# Minibinder mutations against a Bacteroidota pyrophosphokinase

The starting design was a 79-residue helical minibinder set against 2-amino-4-hydroxy-6-hydroxymethyldihydropteridine pyrophosphokinase from Bacteroidota.

Target: MDLDLKVAYLLLGSNLGERERYLEDALKSINQKVGRVFAISAIYETAAWGKIDQPSFLNLAIGIETHLTAFELLDNVLDIEASLGRIRHEKWGARLIDIDIIFYGDEIVNEGDKLIIPHPEMHRRKFVLEPLNEIAAEFKHPVLKKSVSEILTTLTDSLTVEKR

Starting design: QSLEEFRRRLEREADEYDEYLHRLRRWRQGDPEADKLVNEAFKLMREWWRASQKSPEAGEETARKVEELMEKIRERFGQ

Here is the predicted structure of the unmutated complex.
Amino acid sequence: MDLDLKVAYLLLGSNLGERERYLEDALKSINQKVGRVFAISAIYETAAWGKIDQPSFLNLAIGIETHLTAFELLDNVLDIEASLGRIRHEKWGARLIDIDIIFYGDEIVNEGDKLIIPHPEMHRRKFVLEPLNEIAAEFKHPVLKKSVSEILTTLTDSLTVEKR
Amino acid sequence: QSLEEFRRRLEREADEYDEYLHRLRRWRQGDPEADKLVNEAFKLMREWWRASQKSPEAGEETARKVEELMEKIRERFGQ
């Protein structure tokens, strides 16, 4: 066992522009700069309850092996988001790619507004749990003491997702 | 110095609103009410930013409107 190597699970999302291309570019950047991608889910598209002005989100989950600390991982993820995705002509409004840290090993991090791991909303949304369950069903949430599959089974989120 | 301090504070405030609104859209994806309110908020923030570039005083009314809308959004969706 490599004591310096950590398994992390990330969620990638895009809802604007060439969504699949932005996901693919983010994957390449993660693999080059952050760590080896060892698992990739299918892409899931989030349904809408009614009309929305922007395209639906595409989401996918990945498993990575990394030597980065949790904060170094955050810094790299934010850098990748910035380099690939934010349009600044109007100053604010468009974001082309989101990269969320869901798990970092079995660590529990609570650094206020800067970093919370496991992600505090991960257990409430199908758009996270469906792709994550595909690649990490047996992974245990270090706070809830339940596997991803157990959390998904009891989830009451009414917003459905579709595997593409 | 005071003008530079104002501009730095303005940019930090705008970045905080931007991050919150994108997290809301991200984590409430598929919800048309969240989508509508986030779009309204970004439109109002751009008005606020443009007015504030003219002078701090020119931006005061839109700043108040942004704060009121953000408070409404936080009450509706939490946090």

The binder's first two helices flanked W92, on a target loop. Further along the first helix, binder R26 paired with target D100, while W27 lay among target H119, E121, R125, F127 and V128. All structures and binding effects here were computed, not measured, and may be mistaken. Each variant was compared with the baseline, the best design up to that point, and every mutation was in the binder.

## A14L+Q29L

A14L+Q29L sharply lowered predicted affinity, and the starting design remained the baseline. A14 had rested against target W92, and Q29 had hydrogen-bonded to target T46 and N59. Leucine cannot make those side-chain bonds, a possible cause, but the variant could not be placed reliably and neither mutation was tested alone.

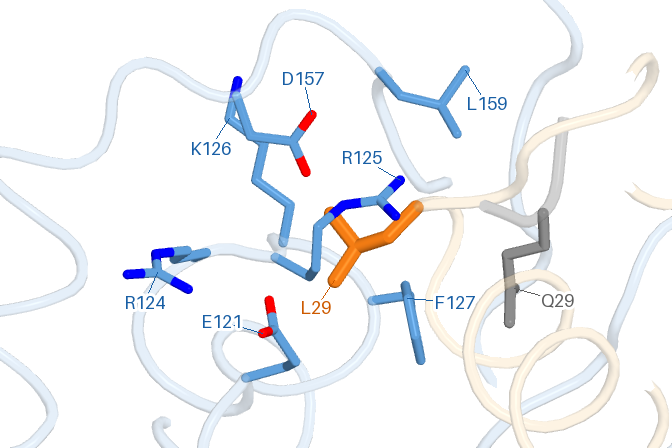
Q29L near target R125 and F127, with the variant laid onto the earlier pose (old side chain gray, new orange, target residues blue). Here and below, any dashes link polar atoms that lie close in one sampled model; the text goes by what most predictions agree on, which may be fewer bonds.

## D18W

D18W left modelled binding where it was and was not kept. On the first helix, tryptophan retained the aspartate's contact with target W92 and also reached R95. Binder H22 and F42 lost contact with target G93, perhaps offsetting the added surface.

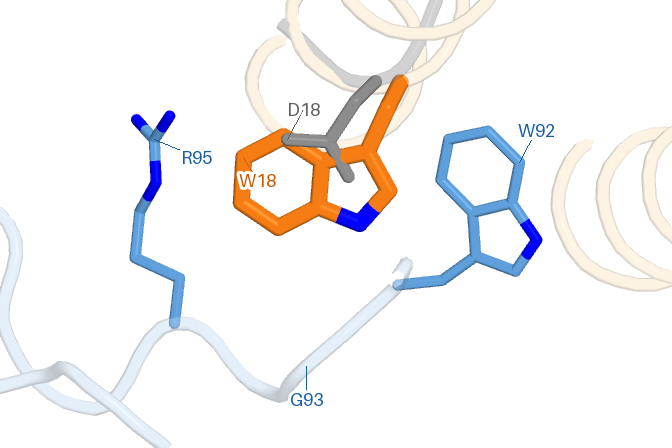
D18W with target W92, G93 and R95.

## A14K+R46Y

With A14K+R46Y, predicted association seemed to hold, and the baseline stood. K14 lay against target W92 as alanine had, and Y46, on the second helix, met that ring where arginine had only grazed it. Binder D15 and D18 lost their W92 contacts, so interactions may simply have been traded.

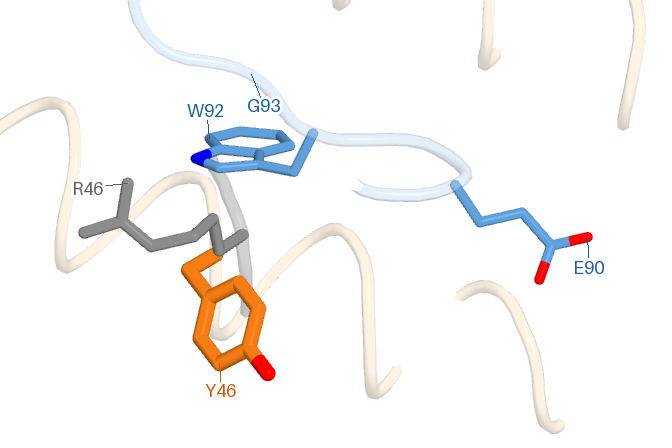
R46Y with target E90, W92 and G93.

## D35S

D35S was predicted to match the baseline and was set aside. The second-helix aspartate had touched target I52 and bonded to the backbone of D53, despite sitting near that residue's negative charge. Serine gave up both the contacts and the repulsion, which may have cancelled out.

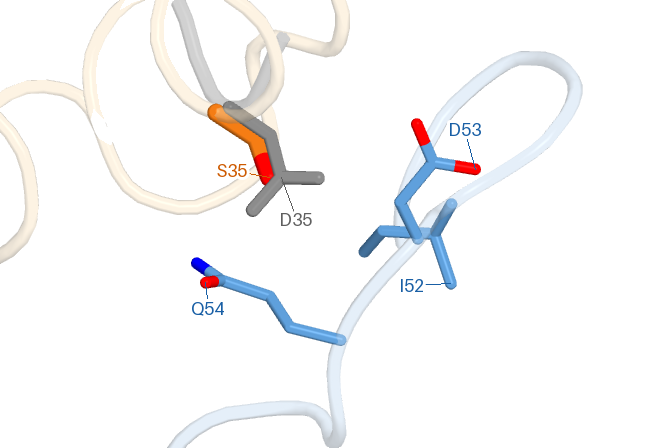
D35S with target I52, D53 and Q54.

## R25D+R46L

R25D+R46L made the binder bind far worse in the prediction and was dropped. R25 had hydrogen-bonded to target Q54 and leaned on F57, while R46 had only skimmed the W92 loop. Aspartate might be unwelcome near the target's acidic residues, but no dependable structure emerged to test that idea.

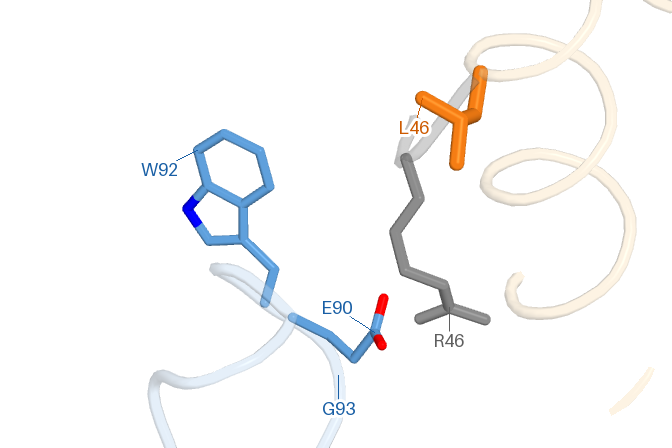
R46L near target E90, W92 and G93, with the variant laid onto the earlier pose.

## E11K

E11K neither raised nor lowered computed affinity and was not adopted. The charge reversal removed a salt bridge from the first helix to target K91, leaving lysine without a lasting partner. That bridge apparently contributed little here.

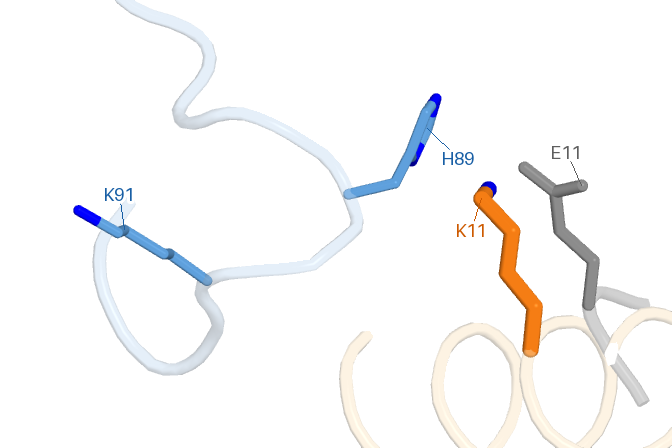
E11K with target H89 and K91.

## A14F+R28H

A14F+R28H shifted predicted binding favorably and became the baseline. Phenylalanine offered target W92 an aromatic partner in place of a methyl group, while position 28 stayed at the fringe of target R125. Ring packing was a plausible explanation, although the mutations were not separated and binder M45 lost its W92 contact.

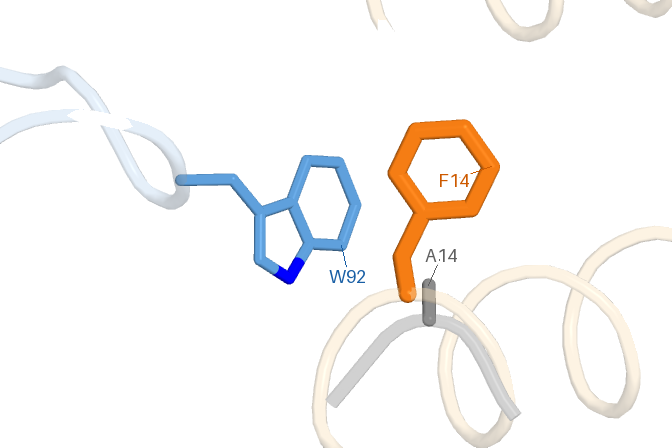
A14F with target W92.

## R46N

With R46N, modelled association improved, and the mutation was carried forward. Arginine had made no stable contact in this baseline. Asparagine settled against target E90 and hydrogen-bonded to the backbone of K91 and W92, suggesting that a short amide suited the loop's exposed edge.

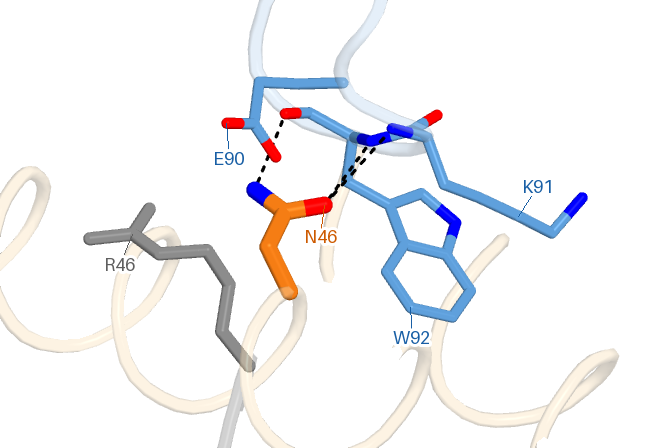
R46N with target E90, K91 and W92.

## D18Y+R26E

D18Y+R26E was predicted to fall far behind the baseline and was discarded. Y18 preserved the contacts with target W92 and G93. E26, however, lost arginine's hydrogen bond to target N59 and salt bridge to D100, and put negative charge beside D98 and D100. Repulsion was the likelier cause, though it was not isolated.

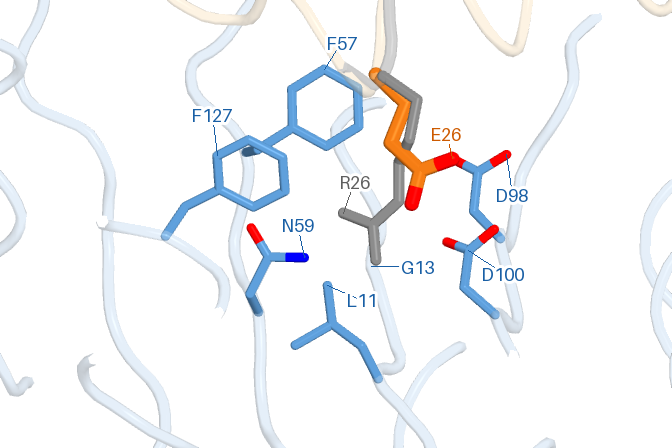
R26E with target F57, N59, D98 and D100.

## E11R+M45F

E11R+M45F made predicted binding much worse, so neither was kept. R11 replaced the salt bridge to target K91 with like charges, while F45 touched target W92 as methionine had. Since E11K had been tolerated earlier, charge reversal alone was a weak explanation, and the contacts left the size of the loss unexplained.

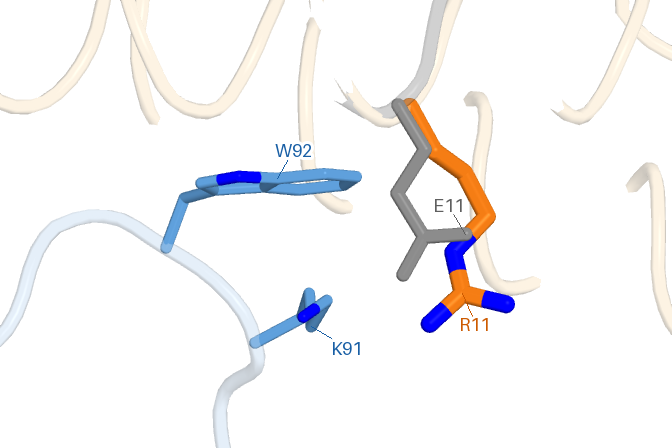
E11R with target K91 and W92.

## F42W

F42W raised computed affinity and entered the baseline. Phenylalanine on the second helix had covered target W92 and G93, and tryptophan extended that coverage to A94. The larger ring probably fitted the loop more fully. Binder R25 also gained a hydrogen bond to target N15.

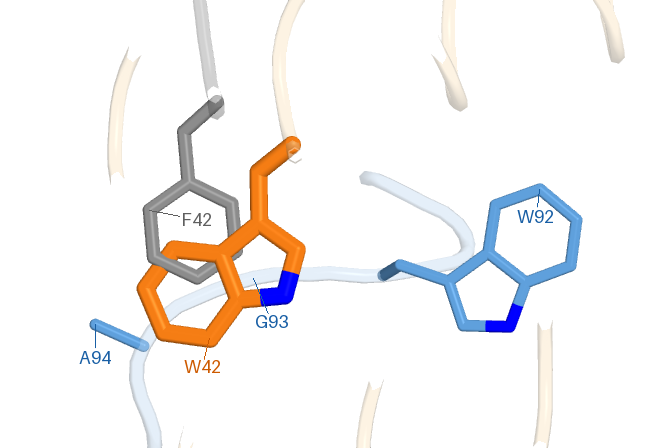
F42W with target W92, G93 and A94.

## R50K

R50K left predicted binding unchanged, and arginine stayed. Both side chains formed a salt bridge from the second helix to target E90, so either positive group seemed adequate.

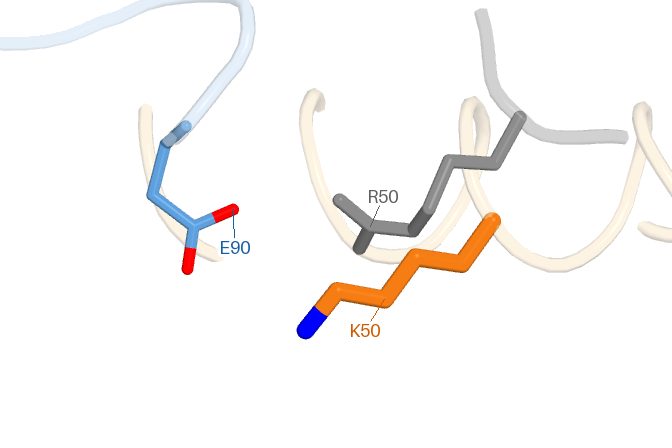
R50K with target E90.

## W27S+W42M

With W27S+W42M, modelled association deteriorated steeply, and the pair was rejected. S27 kept the backbone hydrogen bond to target R125 but vacated the pocket that tryptophan had filled. M42 touched target G93 but no longer W92 or A94. Lost packing at either site, or both, could have been responsible.

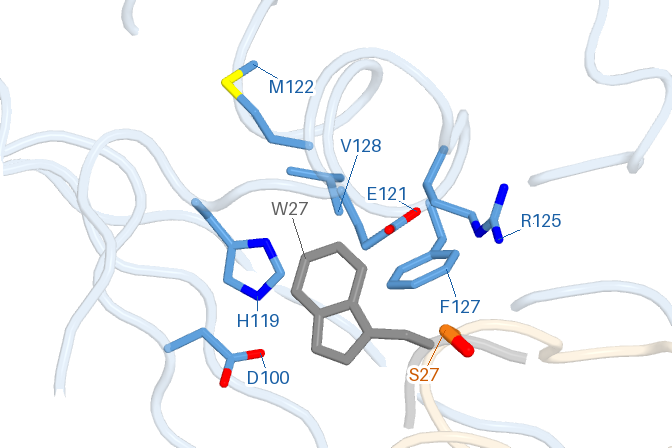
W27S with target H119, E121, R125, F127 and V128.

## H22W

H22W was predicted to leave the baseline the better binder and was not retained. Histidine on the first helix had hydrogen-bonded to target R95 and the backbone of G93. Tryptophan touched both but bonded to neither, and binder W42 lost contact with target A94. Bulk seemed a poor substitute for polar contacts here.

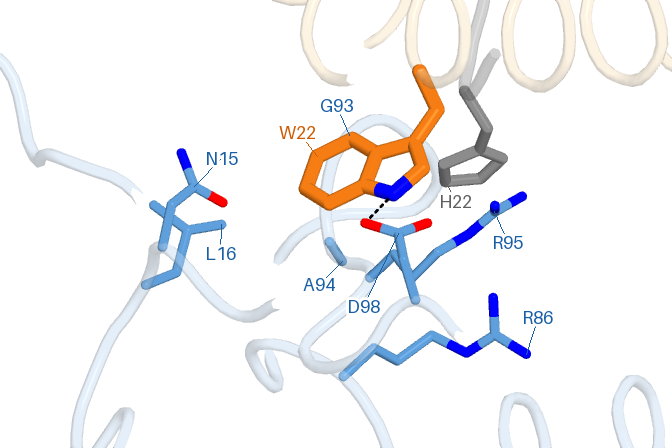
H22W with target G93, A94 and R95.

## R25S

R25S made the binder bind no differently in the model, and the baseline stood. Serine gave up arginine's hydrogen bond to target N15 and its contact with A94. Those interactions appeared dispensable, so losing the arginine was unlikely by itself to explain the earlier R25D+R46L result.

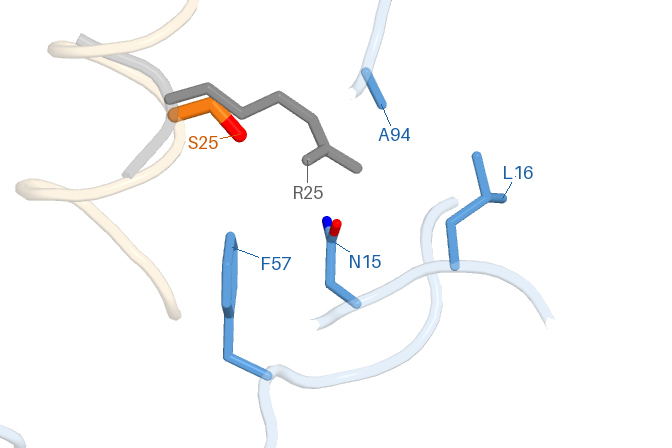
R25S with target N15, F57 and A94.

## E11V+N46L

E11V+N46L greatly lowered predicted affinity and was dropped. V11 lost hold of target K91, while L46 still touched target W92 but could not reproduce asparagine's hydrogen bonds to the loop backbone. The earlier single mutations, E11K and R46N, pointed to position 46 as the likelier source.

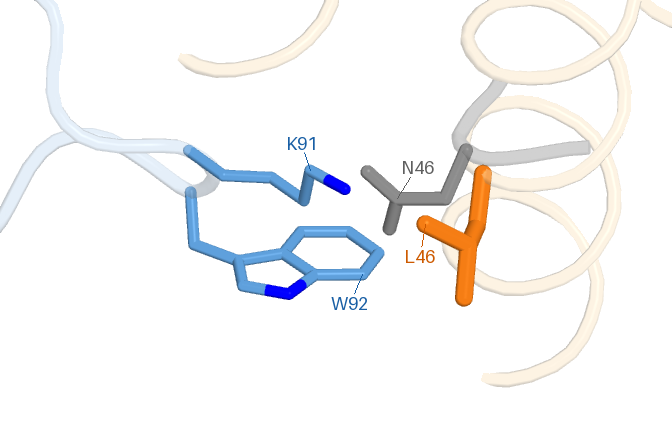
N46L with target K91 and W92, with the old binder laid onto the new pose.

## Q1M+H22N

Q1M+H22N moved computed binding in a favorable direction and became the baseline. Position 1 had no persistent target contact before or after. N22 hydrogen-bonded to the backbone of target G93 and R95, and binder R25 gained a bond to the R95 backbone and a salt bridge to target D98. The compact amide probably mattered more, though it was never tried alone.

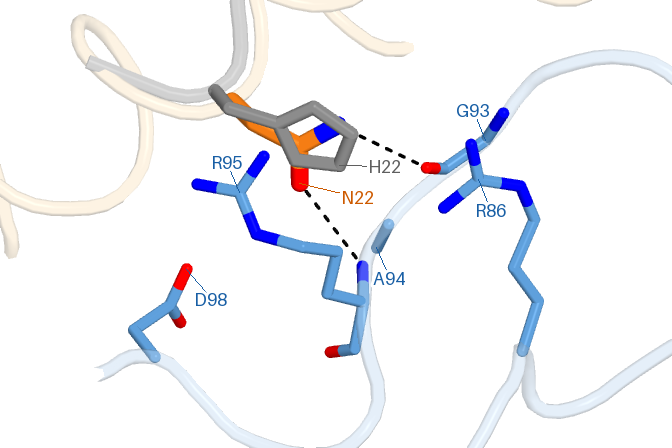
H22N with target G93, A94, R95 and D98.

## E11Y+Q29W

With E11Y+Q29W, predicted association weakened, and the baseline was kept. Y11 lost the salt bridge to target K91. W29, in the loop after the first helix, still lay against target T46 and F57 but lacked glutamine's hydrogen bonds to T46 and N59. Binder R25 also lost its links to target R95 and D98. Any of these losses may have contributed.

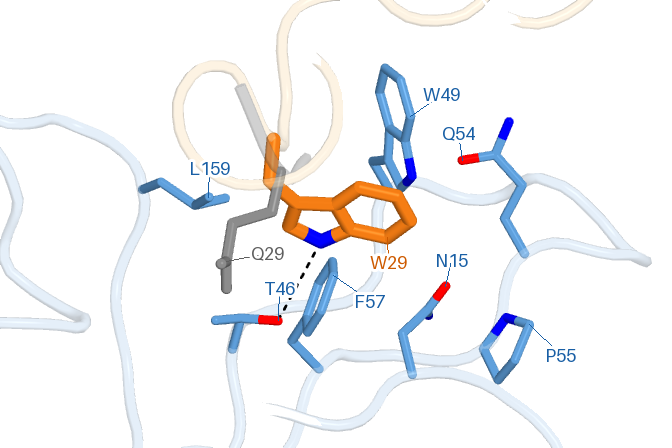
Q29W with target T46, Q54 and F57.

## The resulting design

The best design carried Q1M+A14F+H22N+R28H+F42W+R46N. It was predicted to bind far better than the start, with a confidently modelled interface.

Final design: MSLEEFRRRLEREFDEYDEYLNRLRRWHQGDPEADKLVNEAWKLMNEWWRASQKSPEAGEETARKVEELMEKIRERFGQ

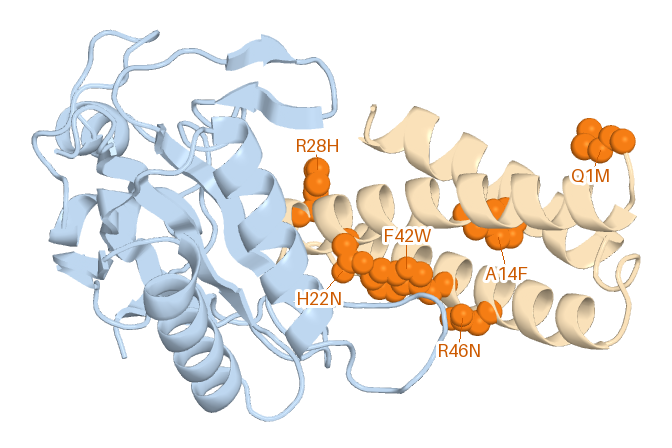
The final complex, with the target pale blue, the binder pale orange and side chains that differ from the start as orange spheres.

## What the predictions favored

The predictions favored gripping the target's W92 loop with aromatic rings and short amides. Tryptophan at binder position 42 and asparagine at 46 each helped alone, while phenylalanine at 14 and asparagine at 22 arrived in successful pairs. The rings covered W92, and the amides bonded to the loop's backbone.

The other main anchors appeared to be binder R26 beside target D98 and D100, binder W27 in the pocket by target F127, and binder Q29 bonding to target T46 and N59. These seemed to need a positive charge, a large aromatic and a polar side chain respectively, although each was changed only alongside another mutation.

Binder positions 11, 18, 25, 35 and 50 each tolerated a single substitution without predicted gain. The models argued against tryptophan at 22 and, less directly, against acids at 25 or 26, leucine at 46, hydrophobic replacements at 29, and shrinking the tryptophans at 27 and 42.